# Designing a minibinder against a Streptomyces hydrogenase maturation protease

The target is a hydrogenase maturation protease from Streptomyces.

Target sequence: MPTRTRIAVIGVGNEFRRDDGVALAVLARLRERAADRPLPTGTVLATCDGDPARLIGSWEGADLAVVVDAAHAHPVRPGRVHRLALDADALDRPRTTSSHGLGLGEAVELARVLGRLPRCLVVYAVEGADSAWGTGLSPSVEAVVEPLAESVEEEIVRHRSAVARAGEE

Starting binder: SPLTKKDKIILKALGKVIDKAEAIGEVEPEIIKKIRKMLKDAIDNNSHELLIDFLKFLRDNFKNKFMRDLFQLIIDQLQ

A model of the two together, with the target as the first chain:
Amino acid sequence: MPTRTRIAVIGVGNEFRRDDGVALAVLARLRERAADRPLPTGTVLATCDGDPARLIGSWEGADLAVVVDAAHAHPVRPGRVHRLALDADALDRPRTTSSHGLGLGEAVELARVLGRLPRCLVVYAVEGADSAWGTGLSPSVEAVVEPLAESVEEEIVRHRSAVARAGEE
Amino acid sequence: SPLTKKDKIILKALGKVIDKAEAIGEVEPEIIKKIRKMLKDAIDNNSHELLIDFLKFLRDNFKNKFMRDLFQLIIDQLQ
Repeated sequence: MPTRTRIAVIGVGNEFRRDDGVALAVLARLRERAADRPLPTGTVLATCDGDPARLIGSWEGADLAVVVDAAHAHPVRPGRVHRLALDADALDRPRTTSSHGLGLGEAVELARVLGRLPRCLVVYAVEGADSAWGTGLSPSVEAVVEPLAESVEEEIVRHRSAVARAGEE
Repeated sequence: SPLTKKDKIILKALGKVIDKAEAIGEVEPEIIKKIRKMLKDAIDNNSHELLIDFLKFLRDNFKNKFMRDLFQLIIDQLQ
């Protein structure tokens, strides 16, 4: 193989804003799980405090970037998880957005225009109940940390399986 | 300097951002009017410099820090 598959798992959040810390909790759980069942070689886990330059720099050049972030929807369904998948080559942007406010979706759209997207991008957005100052997740959001960590691991496996199938041609 | 193809695509994307910002009250109503005028002026005058001025105005008037930093990143890439 001329190059190793590069996978970035990026948690975007703020641990001091209650449920806005969910992504950090997911990444912490992924690190714990990796101690027993290592993630595939070439997988990097990073956290980001919402700085768009760091976010784009973390995913740029990756074969797969999986981003975990909090969402603020109205009406909110705390703990509800949205999955959005984008292929740079397919370039059909998802038409539905449940994101409340301005942030990751705008960064993705503008990174696309600037030619700074990863080859594949998957976003998991978790609806939070509470973004007040303070630490800790609400019960409904905390409950999705383990299942979401599993989903991210499955995403990586799914990507590697798709790459292997394409390479047979 | 005229708008490049990349500039025009950025302007279209910024139009969508402005629509959302207005809907959620990100920017005061009187500021929205100026934002839309600056967008129209950059397009009508086919001016890269007016696009940069427009991005700087967005950076200076959005409440959301992530968006202000994103506008700055775009300014840096286009200059």

All structures and binding effects described here are computed predictions rather than measurements.

## Step 1: N64->F

The binder edit N64->F ranks lower than the starting design. N64 lies in a loop and hydrogen-bonds to the backbone of target L102. Phenylalanine's side chain cannot make such a bond, which may explain the loss, but the variant cannot be placed reliably on the target.

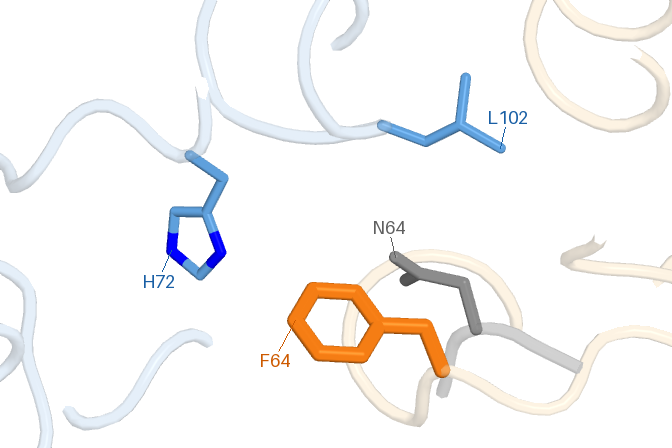
N64->F near target H72 and L102, with the old side chain gray, the new one orange and target residues blue. These views use one predicted model apiece and draw its polar contacts as dashes; the text goes by what most predictions agree on, which may be fewer bonds.

## Step 2: E26->M

With E26->M, predicted binding is weaker than at the start. Binder E26, also in a loop, rests against target L102. A hydrophobic replacement might seem to suit that neighbour, but the variant's binding position is uncertain, so contacts cannot explain the result.

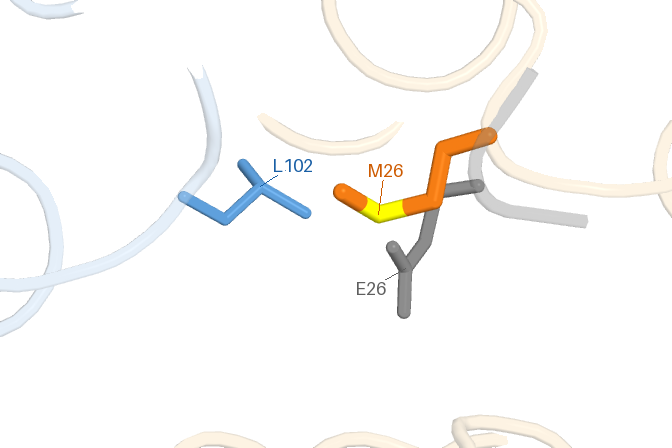
E26->M beside target L102, with the variant overlaid on the earlier pose.

## Step 3: D69->G

D69->G improves the modelled interface and is carried forward. In binder helix 4, aspartate lies against target P52, which glycine only grazes, and binder L73 also loses its contact with target I56. These losses do not explain the gain, though removing a charge beside a nonpolar patch may help.

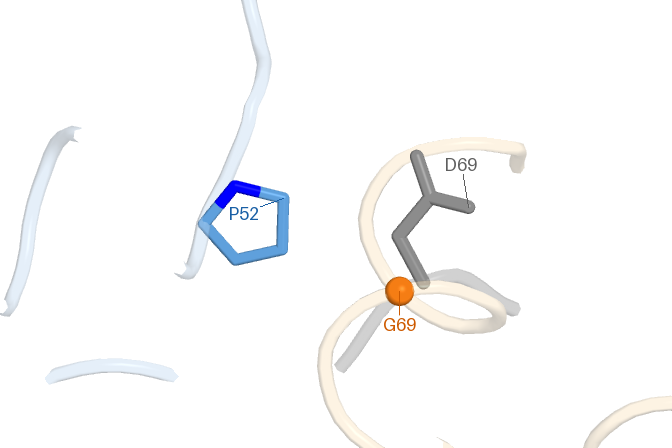
D69->G next to target P52.

## Step 4: Q77->T

Q77->T ranks about level with the best design so far and is not kept. Q77, near the end of binder helix 4, touches target L114 and hydrogen-bonds to its backbone. The shorter threonine only brushes target L114 and R116, suggesting that this bond is dispensable.

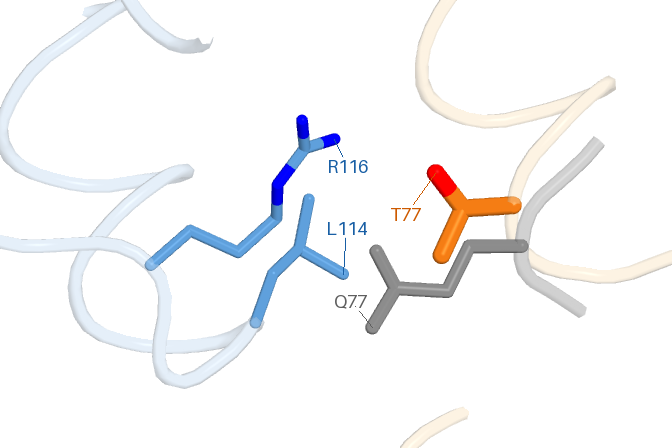
Q77->T with target L114 and R116.

## Step 5: N64->V

N64->V is predicted to impair binding severely. The hydrogen bond to target L102 disappears and valine finds no lasting contact, although binder I74 now reaches target L114. As with phenylalanine, a nonpolar side chain seems a poor substitute for an amide facing the target backbone.

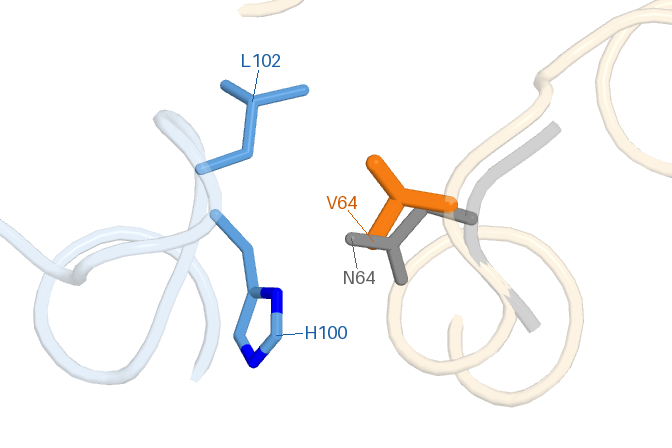
N64->V near target H100 and L102.

## Step 6: Q77->L

The modelled interface deteriorates with Q77->L. Leucine leans on target R116 instead of bonding to L114. Elsewhere, binder I10 gains contact with target L114, while binder L70 loses target E106. Since threonine gives up the same bond harmlessly, leucine's nonpolar bulk or these rearrangements are likelier causes.

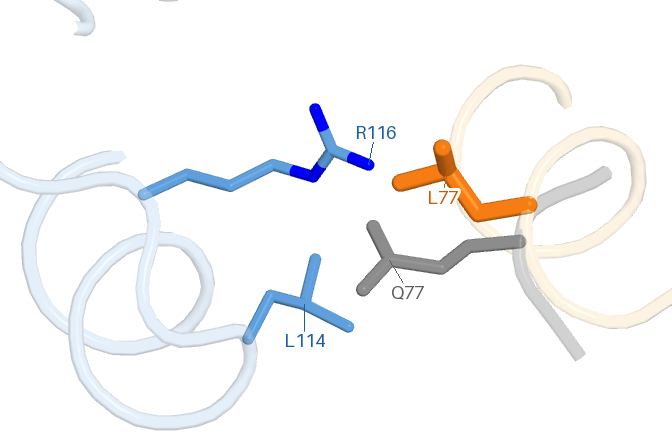
Q77->L beside target L114 and R116.

## Step 7: Q77->R

Q77->R ranks far lower than the best design so far. Glutamine's contact with target L114 gives way to an uncertain binding arrangement. Arginine would bring a long, positive side chain near target R116, so repulsion is a plausible cause.

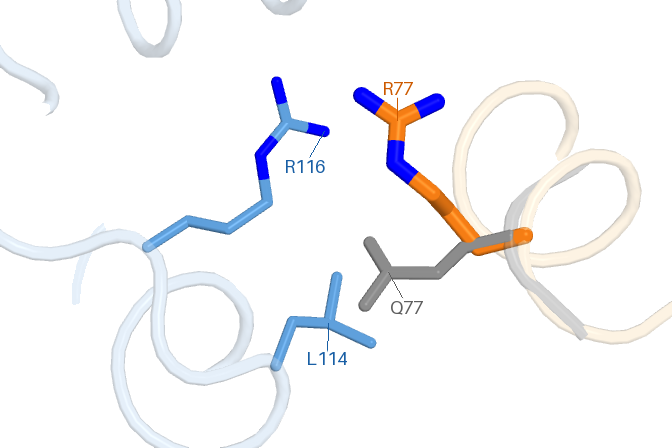
Q77->R overlaid on the earlier pose, with target L114 and R116.

## Step 8: E26->Y

Predicted binding is much weaker with E26->Y. No dependable model shows whether tyrosine keeps glutamate's contact with target L102. Taken with methionine, the result suggests that this binder loop prefers a charged side chain to a bulkier, more hydrophobic one.

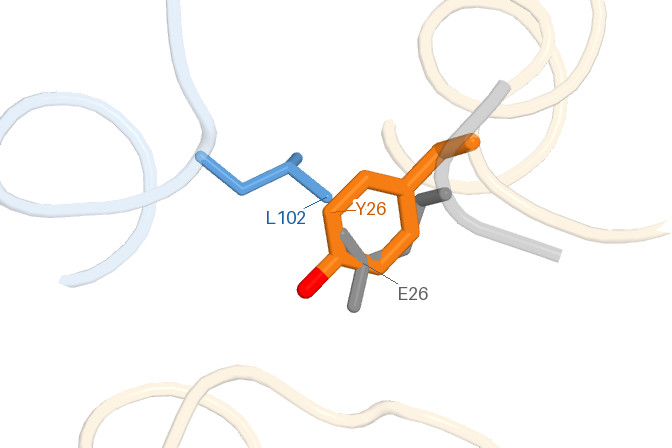
E26->Y superimposed on the earlier pose beside target L102.

## Step 9: M67->E

M67->E is predicted to impair binding. Methionine in binder helix 4 lies against target L102 and E106. With glutamate the binder shifts, and the new side chain meets target A53, close to the similarly charged D51.

Binder K20 loses its hydrogen bond to target G101 and its salt bridge to E106, and binder I24 leaves target L102. New contacts from binder A13, L70 and L73 to target L110, A53 and R116, respectively, apparently do not compensate.

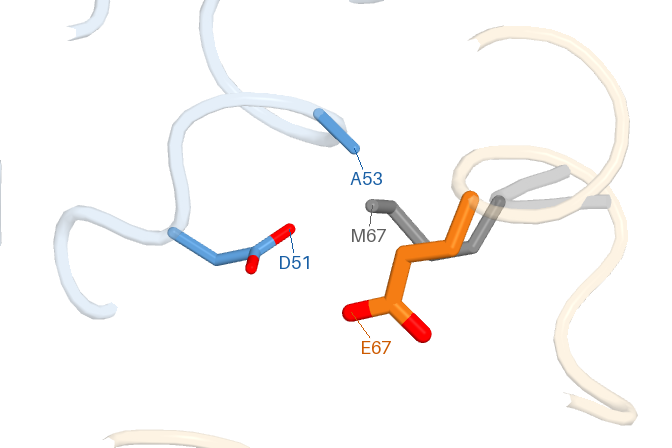
M67->E with target D51 and A53, the old binder overlaid on the new pose.

## Step 10: I74->D

The design ranks far lower with I74->D. Isoleucine in binder helix 4 makes a hydrophobic contact with target L110. The variant has no reliable placement, but burying aspartate against leucine would probably strip water from the charge without offering it a partner.

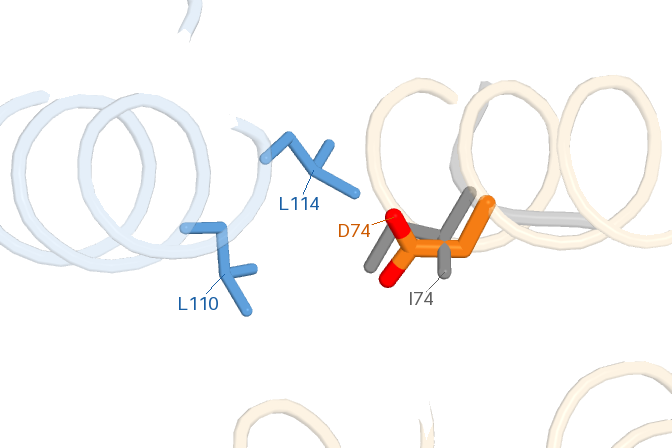
I74->D placed on the earlier pose, with target L110 and L114.

## Step 11: L70->I

L70->I makes predicted binding much weaker. From binder helix 4, leucine reaches target P52, E106, A107 and L110, whereas isoleucine's contacts are uncertain. Both are hydrophobic and equal in size, but isoleucine branches closer to the backbone, so shape probably matters here.

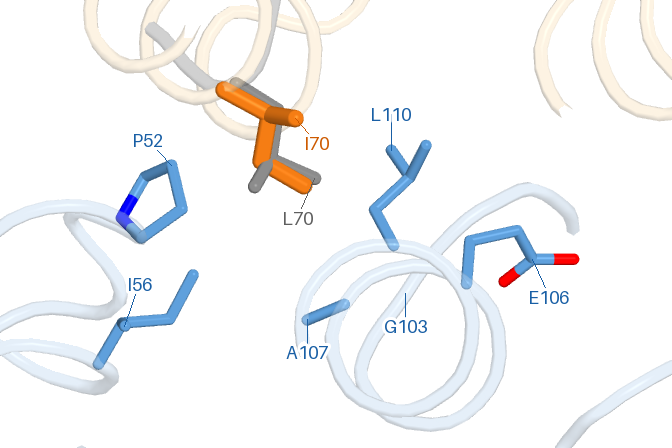
L70->I among target P52, I56, G103, E106, A107 and L110.

## Step 12: I9->E

I9->E is predicted to improve binding and joins D69->G in the best design so far. Isoleucine in binder helix 1 rests on target V113, which glutamate hardly reaches. Binder I10 and I74 both gain contact with target L114, so easing one contact may let others settle.

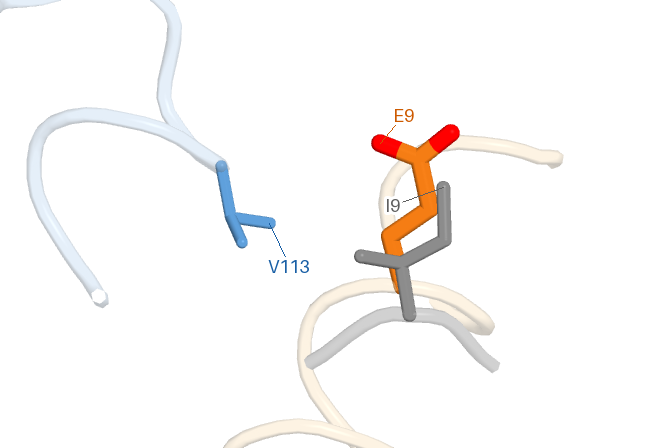
I9->E beside target V113.

## Step 13: N64->D

N64->D ranks lower than the updated best design. Aspartate loses the backbone hydrogen bond and only skims target L102 and G103, although binder L14 gains contact with target L110. Aspartate resembles asparagine in shape but lacks its hydrogen-bond donor, a likely shortcoming shared with phenylalanine and valine.

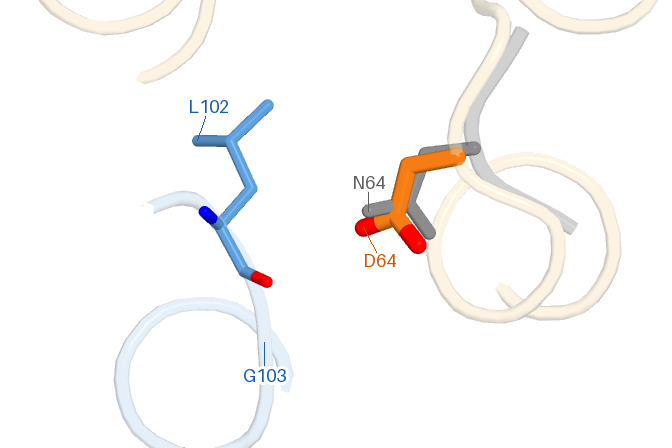
N64->D with target L102 and G103.

## Step 14: E9->W

With E9->W, the modelled interface deteriorates, so glutamate stays. Tryptophan restores close contact with target V113. Both isoleucine and tryptophan make that contact and both rank below glutamate, suggesting that hydrophobic bulk here brings no net benefit.

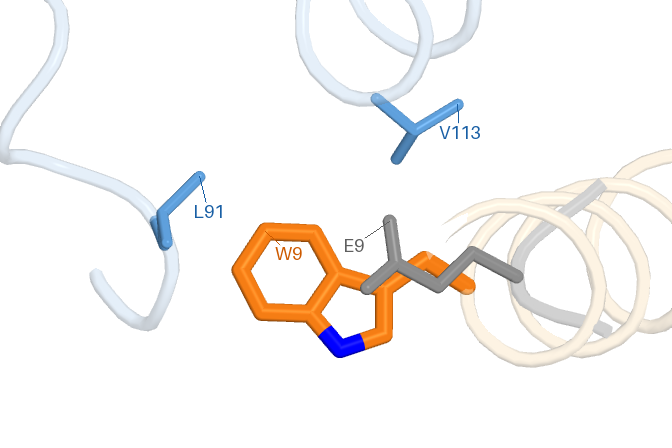
E9->W near target L91 and V113.

## Step 15: L73->R

L73->R is predicted to impair binding greatly. Leucine in binder helix 4 sits against the small, nonpolar target A53. The variant's position is unresolved, but arginine may be too long for this spot or be repelled by nearby target R116.

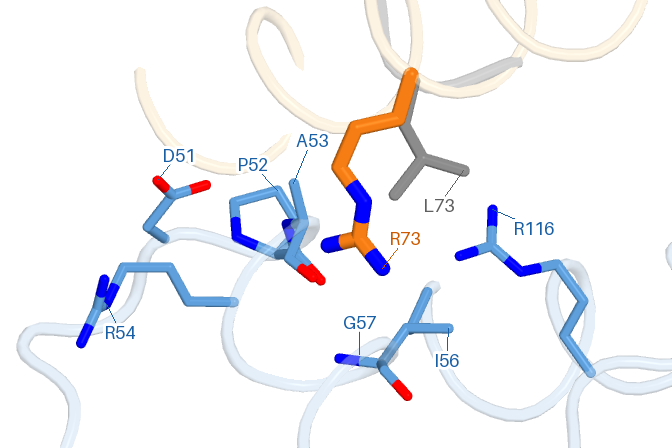
L73->R overlaid on the earlier pose, with target residues including A53, R54, I56 and R116.

## Step 16: L70->K

L70->K ranks far lower than the best design so far. Leucine's fit among target P52, E106, A107 and L110 is replaced by no trustworthy arrangement. Lysine could in principle pair with target E106, but this result and the isoleucine one suggest a mostly nonpolar site suited to leucine's shape.

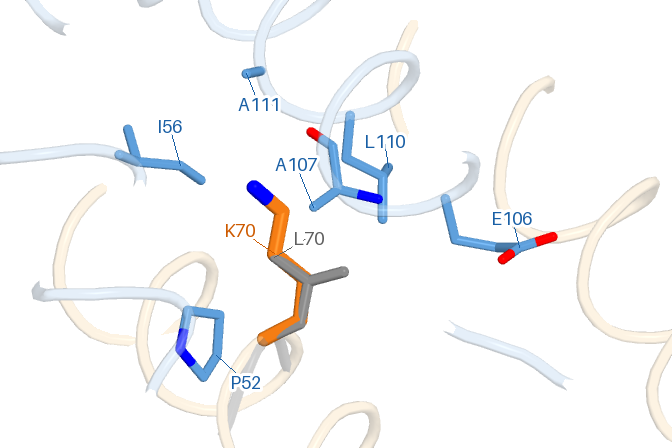
L70->K set on the earlier pose, with target residues including P52, E106, A107 and L110.

## Step 17: A13->Y

Predicted binding is stronger with A13->Y, and the edit is kept. Alanine in binder helix 1 scarcely reaches target E109, L110 and V113. Tyrosine lies against target E106, E109 and L110 and hydrogen-bonds to the E106 backbone. Its ring and hydroxyl probably fill unused space and add a polar anchor, outweighing the lost contact between binder I74 and target L114.

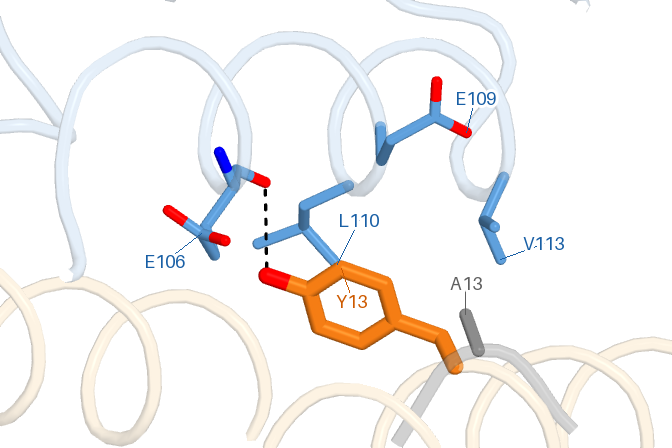
A13->Y with target E106, E109, L110 and V113.

## The final design and what the target favors

The best design overall carries I9->E + A13->Y + D69->G. It ranks far higher than the start, and its interface is predicted with confidence.

Final binder: SPLTKKDKEILKYLGKVIDKAEAIGEVEPEIIKKIRKMLKDAIDNNSHELLIDFLKFLRDNFKNKFMRGLFQLIIDQLQ

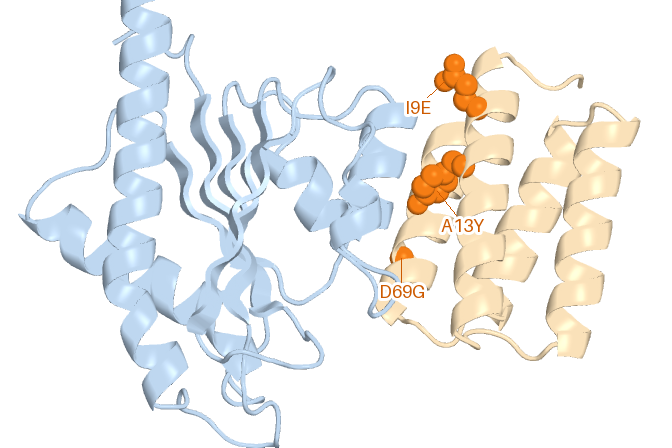
The final complex, with the target pale blue, the binder pale orange and side chains that differ from the start as orange spheres.

The predictions favor a nonpolar face on binder helix 4. Binder F66 and L70 cover the region around target P52 and A107, while binder M67, L73 and I74 meet target L102, A53 and L110, respectively. Position 70 prefers leucine even over isoleucine. F66 is never edited, so its role is inferred from contacts alone.

Around that face, the models favor polar groups that reach the target backbone: asparagine at binder position 64 for target L102, and tyrosine at 13 for target E106. The untested binder residues K6 and K20 bond to the backbone of target V113 and G101, respectively, and K20 also forms a salt bridge with target E106. Among the binder residues compared, glutamate is preferred at 9 and 26, glycine at 69, and glutamine or threonine at 77.

The predictions argue against charges on the nonpolar face, loss of the amide at 64, hydrophobic bulk at 9 or 26, and leucine or especially arginine at 77, next to target R116.